Student: The target is DNA gyrase subunit B from Enterobacteriaceae, possibly just one domain of it: MNTQKLLDTYMLVGAGLSRVKYEIFTGDEGSYAFITIYAYEPHFHIKGYDSLKLDETVDVRSQIEGHFADTYQ

The starting binder is an antibody Fv, numbered sequentially along each chain: VH: QVQLVQSGAEVKKPGSSVKVSCKASGYTSTSNLVHWVRQAPGQGLEWMGEIFVNIGLTDYNQRFKGRVTITADESTSTAYMELSSLRSEDTAVYYCARPTLEARFALAIWGQGTLVTVSS VL: DIVMTQTPLSLSVTPGQPASISCRSSQSLLDDDGEPFPHWYLQKPGQSPQLLIYENSNRASGVPDRFSGSGSGTDFTLKISRVEAEDVGVYYCMQYVDRRITFGQGTKLEIK

This is the structural model for those sequences.
């Protein structure tokens, strides 16, 4: 049984009124963010999923904001 | 310019296992998500499962749960699908597929397919 | 799982004439997290599937404008305004809700 613990959630707003939700999990093989990409046009919907491997020695918020800037801006 | 290159065709006996590889080549600016889809001769497409290759998080079609194991080696940009306890009904072409950053829910990039034949 | 039902399962079309393929989901995909759209694929004879339409109505790169997708709720349609010989193959609709992918059964398009 794989048990994942949700630690935190970040919601960042991208270009074109999209939103990107980062859900922070910890598990047996380290910490990661599960990513849900939303769009509002033509109506609100989920556009995709992705993931980010987190470095446990680095501030989580910094990693999320950096990844968002590099990937979704 | 991402290509997905799969391992070659295999002939297997019932009860054995097969492990198919899927290597990304070229630039890797795609989603971390890899899907496995199969197609029996003359039949439609059947989703088997997915993996986020950077974190190893998997999810499987319940029809295959228990027989399918999907893994990845991020250092070699390779995903693997292993199907155990093979039956003749598992004879199919097995595809890997990935989204792009523009089509994040769609299977935009497909491997060439790997024929697995299960026969006595 | 959400069942995707395509009609017709087989279609024979005179070149230059329109074609229409229907895809219906077993339940509406609308919820508070939004409404995912279907995607459409073409598998030409002897080839891997290729993405044709994503998110209901967006053509993939290199797809001619004679292909269009539309629909909402549970009912979606792929249209080809003028069928050409290169359009032969099997068309699939697909949905990806709650991290689960299901495909329609496929619609085989042939030239008369």
């Amino acid at each position: 049984m794989n048990t994942q613990k949700l630690l935190d959630t970040y919601m960042l707003v991208g270009a074109g009124l999209s939103r990107v939700k980062y859900e922070i999990f910890t598990g047996d093989e380290g910490s990661y963010a599960f990513i849900t990409i939303y769009a509002y046009e033509p109506h609100f919907h989920i556009k995709g999923y992705d993931s980010l491997k987190l470095d446990e020695t680095v501030d989580v918020r910094s990693q999320i904001e950096g990844h968002f800037a590099d990937t979704y801006q | 310019q991402v290509q997905l290159v799969q391992s070659g065709a295999e002939v297997k006996k019932p009860g054995s296992s097969v492990k198919v590889s899927c290597k990304a080549s070229g630039y890797t600016s795609t989603s971390n998500l890899v899907h496995w889809v199969r197609q029996a001769p003359g039949q439609g497409l059947e989703w088997m499962g997915e993996i986020f290759v950077n974190i190893g998080l998997t999810d499987y079609n319940q029809r295959f749960k228990g027989r399918v194991t999907i893994t990845a080696d991020e250092s070699t940009s390779t995903a693997y699908m292993e199907l155990s306890s093979l039956r003749s009904e598992d004879t199919a072409v097995y595809y890997c597929a990935r989204p792009t950053l523009e089509a994040r829910f769609a299977l935009a990039i497909w491997g060439q397919g790997t024929l697995v034949t299960v026969s006595s | 799982d959400i069942v995707m039902t395509q009609t017709p399962l087989s279609l024979s079309v005179t070149p230059g004439q329109p074609a229409s393929i229907s895809c219906r989901s077993s339940q509406s995909l609308l919820d508070d997290d939004g409404e995912p759209f279907p995607h459409w694929y073409l598998q030409k004879p002897g080839q891997s599937p290729q993405l044709l339409i994503y998110e209901n109505s967006n053509r993939a790169s290199g797809v001619p404008d004679r292909f269009s997708g539309s629909g909402s709720g549970t009912d979606f349609t792929l249209k080809i305004s003028r069928v050409e010989a290169e359009d032969v193959g099997v068309y699939y609709c697909m949905q990806y809700v709650d991290r689960r992918i299901t495909f329609g059964q496929g619609t085989k398009l042939e030239i008369k």

What does the site look like?

Tutor: It is mostly strands, plus a loop at target residues 42 to 44. Heavy-chain CDR-H2 lies against target Tyr32, Phe34, Ser51 and their neighbours, while CDR-H3 covers target Ile46 through Tyr49. Light-chain CDR-L1 meets the loop, and light-chain Glu55 forms a salt bridge with target Lys47. All the structures and outcomes here are computed, with each predicted complex judged at its interface, and none is measured.

Student: Does heavy-chain Asn32Pro make this binder stickier?

Tutor: No, it is predicted to be about equally sticky. In CDR-H1, the asparagine hydrogen-bonds to target Asp50 and the backbone of Ser51. Proline cannot donate hydrogen bonds and instead rests against target Tyr49 and Asp50, with the binder in a different pose. The starting sequence remains the working design.

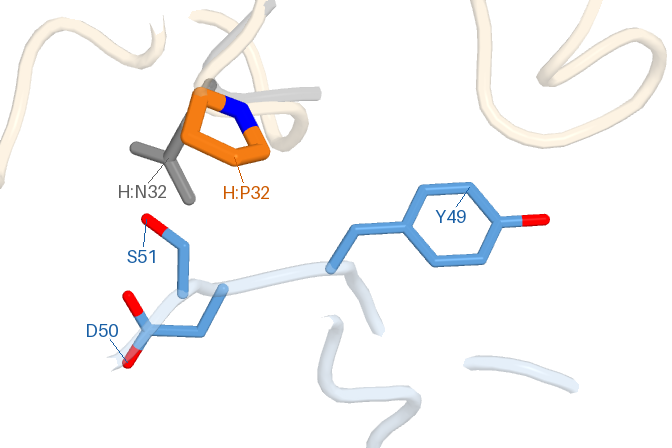
Heavy-chain Asn32Pro by target Tyr49, Asp50 and Ser51, with the old binder laid onto the new pose, the old side chain gray, the new one orange and target residues blue. Here and below, any dashes link polar atoms that lie close in one sampled model; the discussion ignores those that don't recur across predictions.

Student: Does heavy-chain Ser31Tyr + light-chain Gly34Val undermine the working design?

Tutor: No, it keeps pace in the predictions, though it isn't adopted. The serine only grazes target Tyr49 and Asp50, and tyrosine finds no steady partner. The glycine brushes target Phe44 and His45, valine just His45. Nearby light-chain contacts with target His43 and Ile46 disappear at no evident net cost.

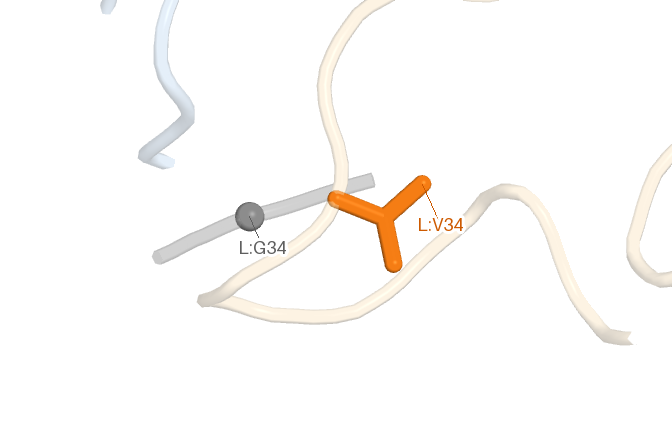
Light-chain Gly34Val, with the old binder laid onto the new pose and no target residue close enough to draw.

Student: Tell me if heavy-chain Phe52Tyr + light-chain Arg99Met compromises binding.

Tutor: No, predicted binding is intact. Either ring in CDR-H2 covers target Phe34, Tyr49, Asp50 and Ser51. In CDR-L3, methionine meets target Phe34 and Tyr49 as arginine does, suggesting that a long side chain matters more there than charge. Neither mutation is kept.

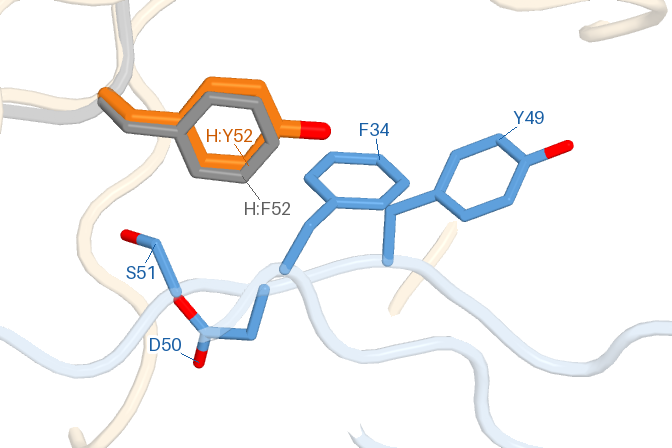
Heavy-chain Phe52Tyr with target Phe34, Tyr49, Asp50 and Ser51.

Student: Is light-chain Gly34Val + Tyr96Ala harmful or helpful?

Tutor: Harmful, apparently, with a large predicted loss, so it is dropped. Light-chain Tyr96 in CDR-L3 lies against target Tyr49, which alanine may be too short to reach. Since the valine is tolerated in the earlier pair, suspicion falls on the missing ring. But that mutation isn't isolated, and this mutant's pose is too uncertain to read contacts from.

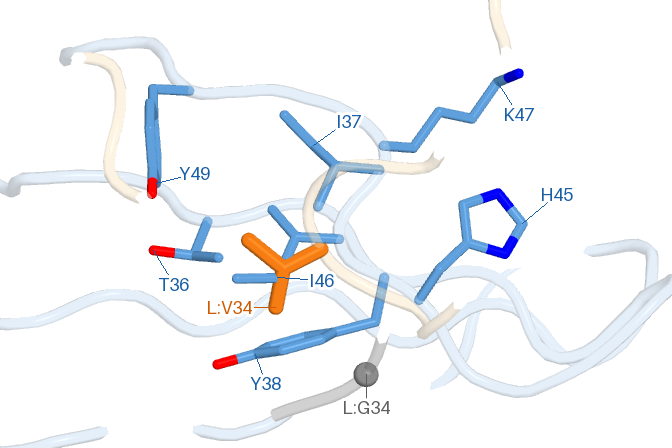
Light-chain Gly34Val laid onto the earlier design's pose, with target residues including Tyr38, His45 and Ile46.

Student: Does the heavy-chain Phe105Leu mutant outperform the working design?

Tutor: Yes, by a wide predicted margin, and it becomes the working design. Both CDR-H3 side chains touch target Ile46, Lys47, Gly48 and Tyr49, and light-chain Glu35 even loses its hydrogen bond to target His43. The contacts don't explain the gain; perhaps the smaller, branched leucine fits this strand better than a flat ring.

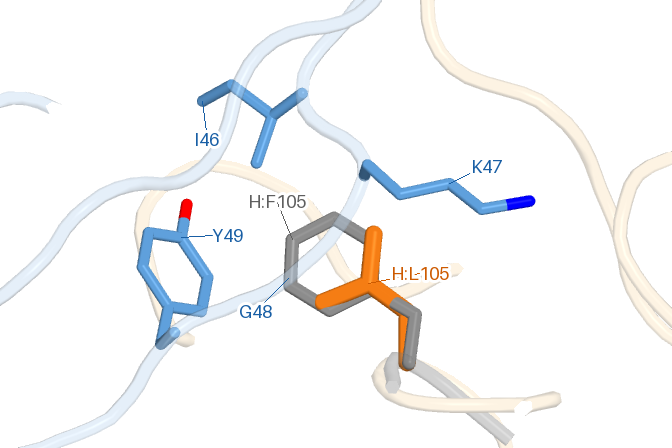
Heavy-chain Phe105Leu with target Ile46, Lys47, Gly48 and Tyr49.

Student: Does light-chain Tyr96Trp make it stickier?

Tutor: No, about equally sticky as modelled, so tyrosine stays. Tryptophan also leans on target Tyr49, which suggests either aromatic ring serves. Elsewhere, light-chain Glu35 gains a backbone hydrogen bond to target His43, while heavy-chain Asn32 loses one to target Asp50.

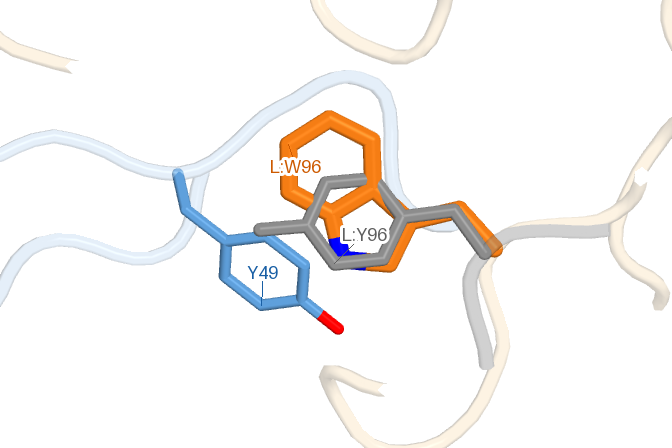
Light-chain Tyr96Trp with target Tyr49.

Student: Does light-chain Glu35Tyr + Pro36Ile undermine what the working design does well?

Tutor: No, it is predicted to build on it, and both mutations carry forward. The glutamate touches target His43 and pairs backbone to backbone with Phe44. Tyrosine lies against target His43 and His45, and its backbone bonds to Ile46 instead. Isoleucine also reaches target Ile46, where proline has no steady contact, and light-chain Asp33 gains a salt bridge to target Lys21. CDR-L1 seems better seated, but the credit belongs to the pair.

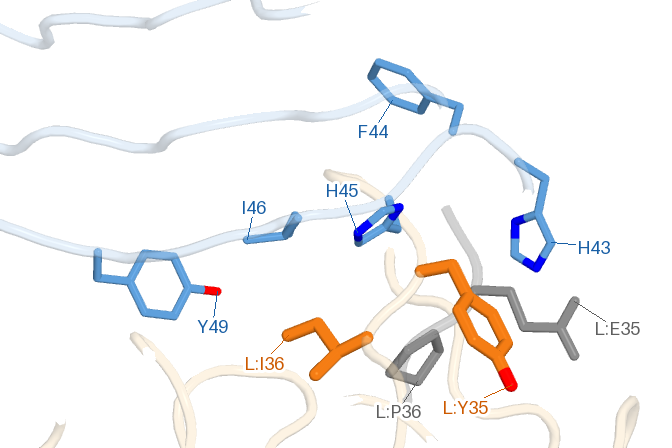
Light-chain Glu35Tyr + Pro36Ile with target His43, Phe44, His45, Ile46 and Tyr49.

Student: Tell me if light-chain Gly34Ile compromises binding.

Tutor: No, computed binding holds level. Glycine skims target Ile46, whereas isoleucine nestles among Tyr38, Phe44, His45 and Ile46. However, light-chain Asp33 loses its salt bridge to target Lys21, which may cancel the added packing. Glycine stays.

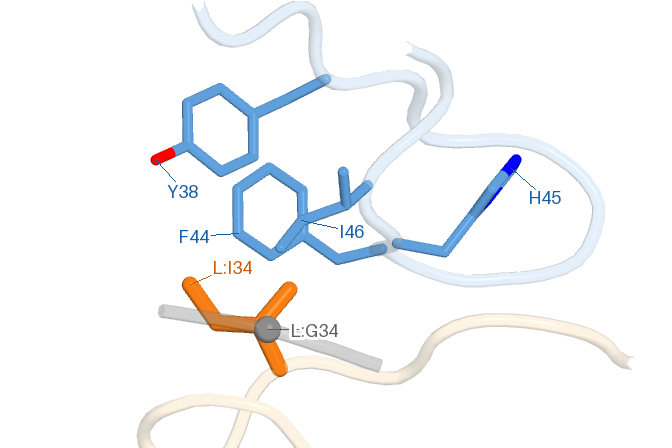
Light-chain Gly34Ile with target Tyr38, Phe44, His45 and Ile46.

Student: Is light-chain Tyr35His harmful or helpful?

Tutor: Harmful, by the predictions, so tyrosine stays. Histidine keeps the contacts with target His43 and His45 and the backbone bond to Ile46, leaving no obvious cause. Possibly the larger tyrosine ring covers the two target histidines better.

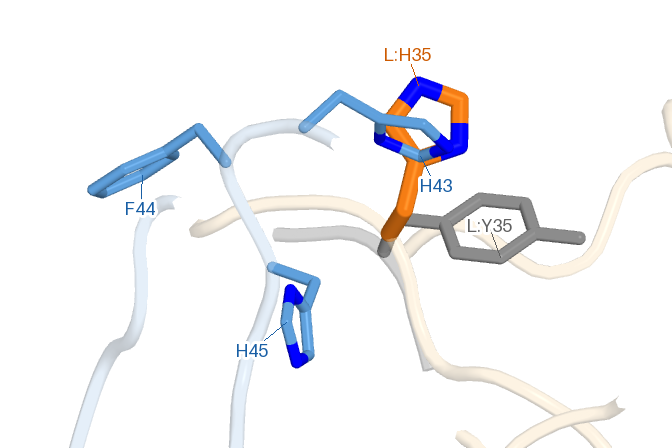
Light-chain Tyr35His with target His43, Phe44 and His45.

Student: Does the heavy-chain Leu105Phe mutant outperform the working design?

Tutor: No, it is predicted to underperform. The restored ring touches the same target stretch, Ile46 to Tyr49, but light-chain Tyr96 loses contact with target Tyr49. Leucine is favored in both backgrounds, plausibly for its shape, and is retained.

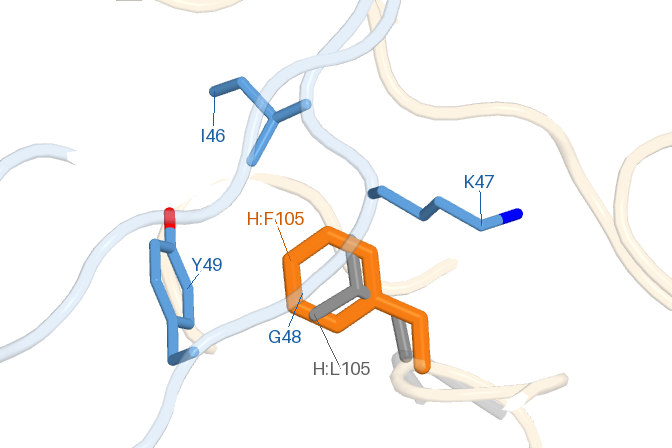
Heavy-chain Leu105Phe with target Ile46, Lys47, Gly48 and Tyr49.

Student: Does light-chain Gly34Arg make the binder stickier?

Tutor: No, it is expected to be less sticky, and is set aside. Arginine reaches target Tyr38, Phe44 and Ile46, well beyond glycine's glancing touch. Like isoleucine, it costs the salt bridge to target Lys21, but it also puts a charge on a largely hydrophobic patch, which may be why it fares worse.

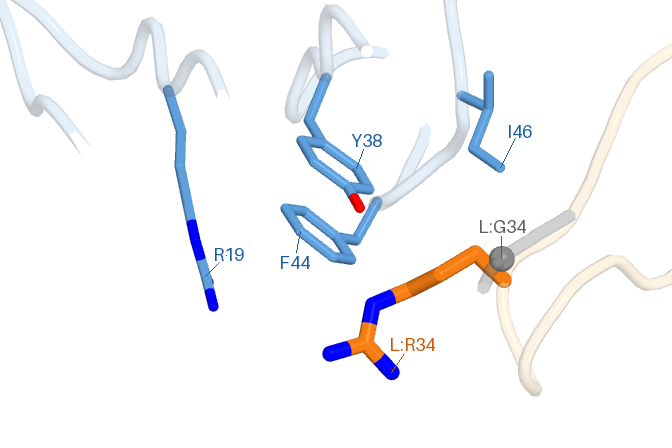
Light-chain Gly34Arg with target Arg19, Tyr38, Phe44 and Ile46.

Student: Does heavy-chain Ile55Trp undermine the working design?

Tutor: No, its modelled binding keeps pace. In CDR-H2, tryptophan retains isoleucine's contacts with target Tyr32, Ser51 and Lys53, adding Leu52 and a hydrogen bond to Ser51. Among other shifts, heavy-chain Asn32 and Asn54 lose hydrogen bonds to that same serine. Gains and losses seem to balance, and isoleucine stays.

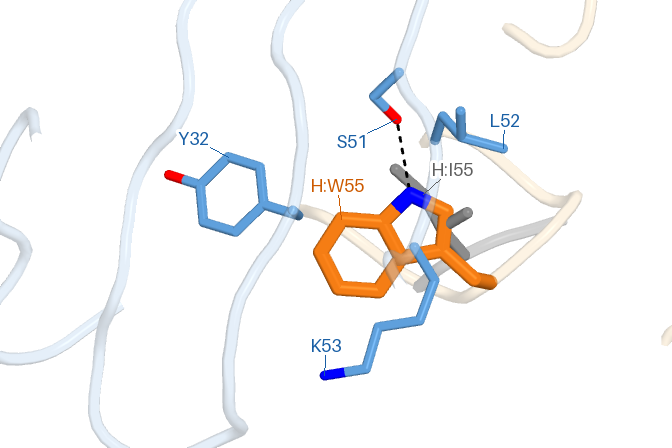
Heavy-chain Ile55Trp with target Tyr32, Ser51, Leu52 and Lys53, the old binder laid onto the new pose.

Student: Tell me if heavy-chain Asn32Pro compromises binding in the present working design.

Tutor: It doesn't; it strengthens predicted binding and is kept. Proline trades the hydrogen bonds to target Asp50 and Ser51 for packing against Asp50. Heavy-chain Leu57 gains contact with target Phe34, while heavy-chain Arg104 leaves target Lys47. Proline may stiffen CDR-H1 in a shape that suits this background. It is neutral in the starting design, so its value appears to depend on the other mutations.

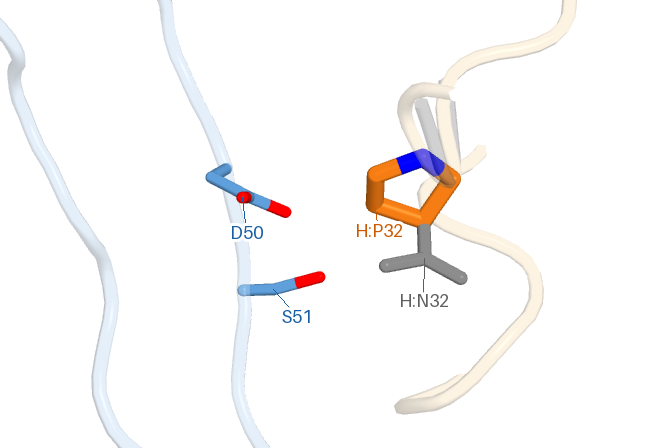
Heavy-chain Asn32Pro with target Asp50 and Ser51.

Student: Is heavy-chain Pro32Gly + light-chain Tyr35Phe harmful or helpful?

Tutor: Harmful, as computed, so neither is kept. Glycine loses proline's contact with target Asp50, although heavy-chain Ser31 now hydrogen-bonds to it. Phenylalanine preserves tyrosine's contacts with target His43, His45 and Ile46. A looser CDR-H1 is a plausible cause, but the missing hydroxyl can't be excluded.

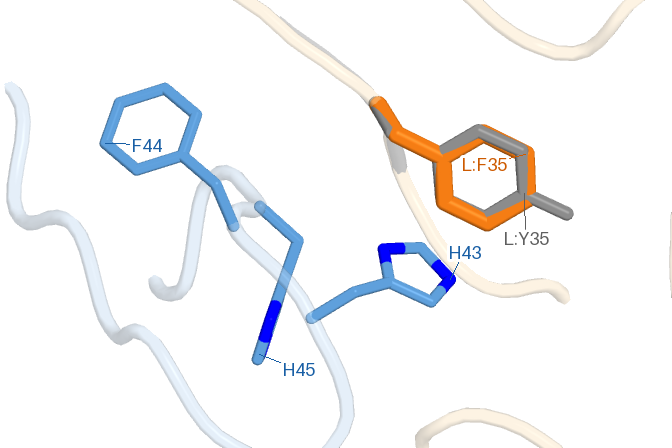
Light-chain Tyr35Phe with target His43, Phe44 and His45.

Student: Does heavy-chain Ile55Ser + light-chain Tyr35Gly outperform the working design?

Tutor: No, it falls far behind in predicted binding and is dropped. Serine keeps isoleucine's partners, adding target Leu52 and a hydrogen bond to Ser51. Glycine retains the backbone bond to target Ile46 but loses the ring's contacts with His43 and His45, and light-chain Phe37 comes off target Pro42. Lost packing probably matters, though either mutation could contribute.

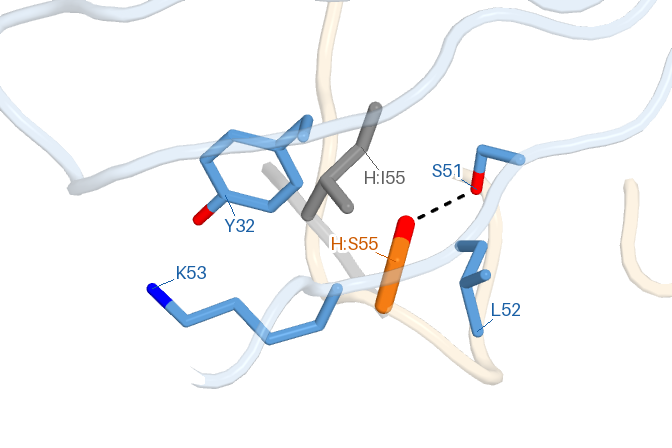
Heavy-chain Ile55Ser with target Tyr32, Ser51, Leu52 and Lys53.

Student: Does heavy-chain Glu102Trp make it stickier?

Tutor: No, about equally sticky by prediction, so glutamate stays. Either residue at this CDR-H3 position merely brushes target Lys47, which is probably why such different chemistry changes so little.

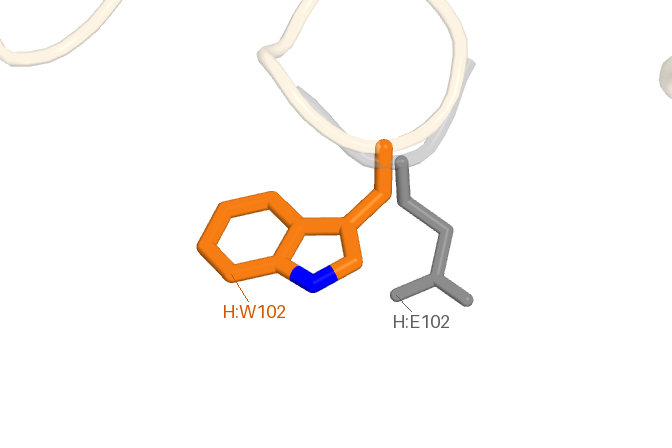
Heavy-chain Glu102Trp, with no target residue close enough to draw.

Student: Which design comes out best overall?

Tutor: The one with heavy-chain Asn32Pro + Phe105Leu and light-chain Glu35Tyr + Pro36Ile. It is predicted to bind far better than the start, with a confidently modelled interface: VH: QVQLVQSGAEVKKPGSSVKVSCKASGYTSTSPLVHWVRQAPGQGLEWMGEIFVNIGLTDYNQRFKGRVTITADESTSTAYMELSSLRSEDTAVYYCARPTLEARLALAIWGQGTLVTVSS VL: DIVMTQTPLSLSVTPGQPASISCRSSQSLLDDDGYIFPHWYLQKPGQSPQLLIYENSNRASGVPDRFSGSGSGTDFTLKISRVEAEDVGVYYCMQYVDRRITFGQGTKLEIK

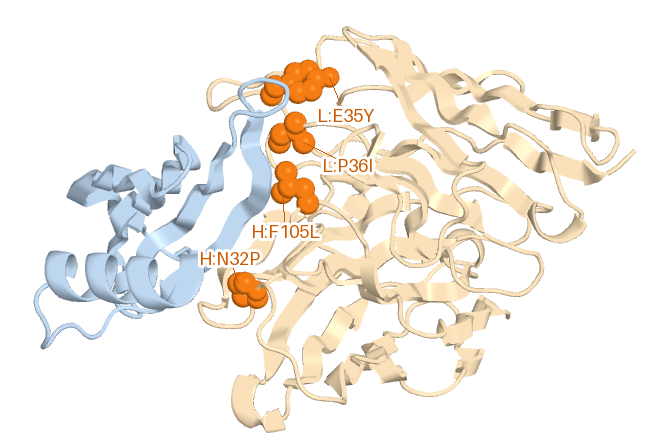
The whole final complex, target pale blue and binder pale orange, with side chains that differ from the start as orange spheres.

Student: So what does this target want from a binder?

Tutor: The predictions favor well-fitted packing along target His43 to Lys53. At the centre, they prefer leucine to phenylalanine at heavy-chain 105, with an aromatic at light-chain 96 against target Tyr49. Around target His43, His45 and Ile46, they favor light-chain Tyr35 and Ile36 together, beside Phe37. With those in place, proline at heavy-chain 32 suits target Asp50.

An aromatic at heavy-chain 52, hydrogen bonding from heavy-chain Asn54 and hydrophobic side chains at heavy-chain 55 and 57 cover the region around target Phe34 and Ser51. Light-chain Asp33 and Glu55 supply negative charges for target Lys21 and Lys47.

The predictions disfavor arginine at light-chain 34 and histidine at light-chain 35, along with the paired mutations that strip light-chain 35, light-chain 96 or heavy-chain 32 down to glycine or alanine. Extra bulk at light-chain 34 or heavy-chain 55 displaces existing contacts as it adds new ones, and brings no predicted gain.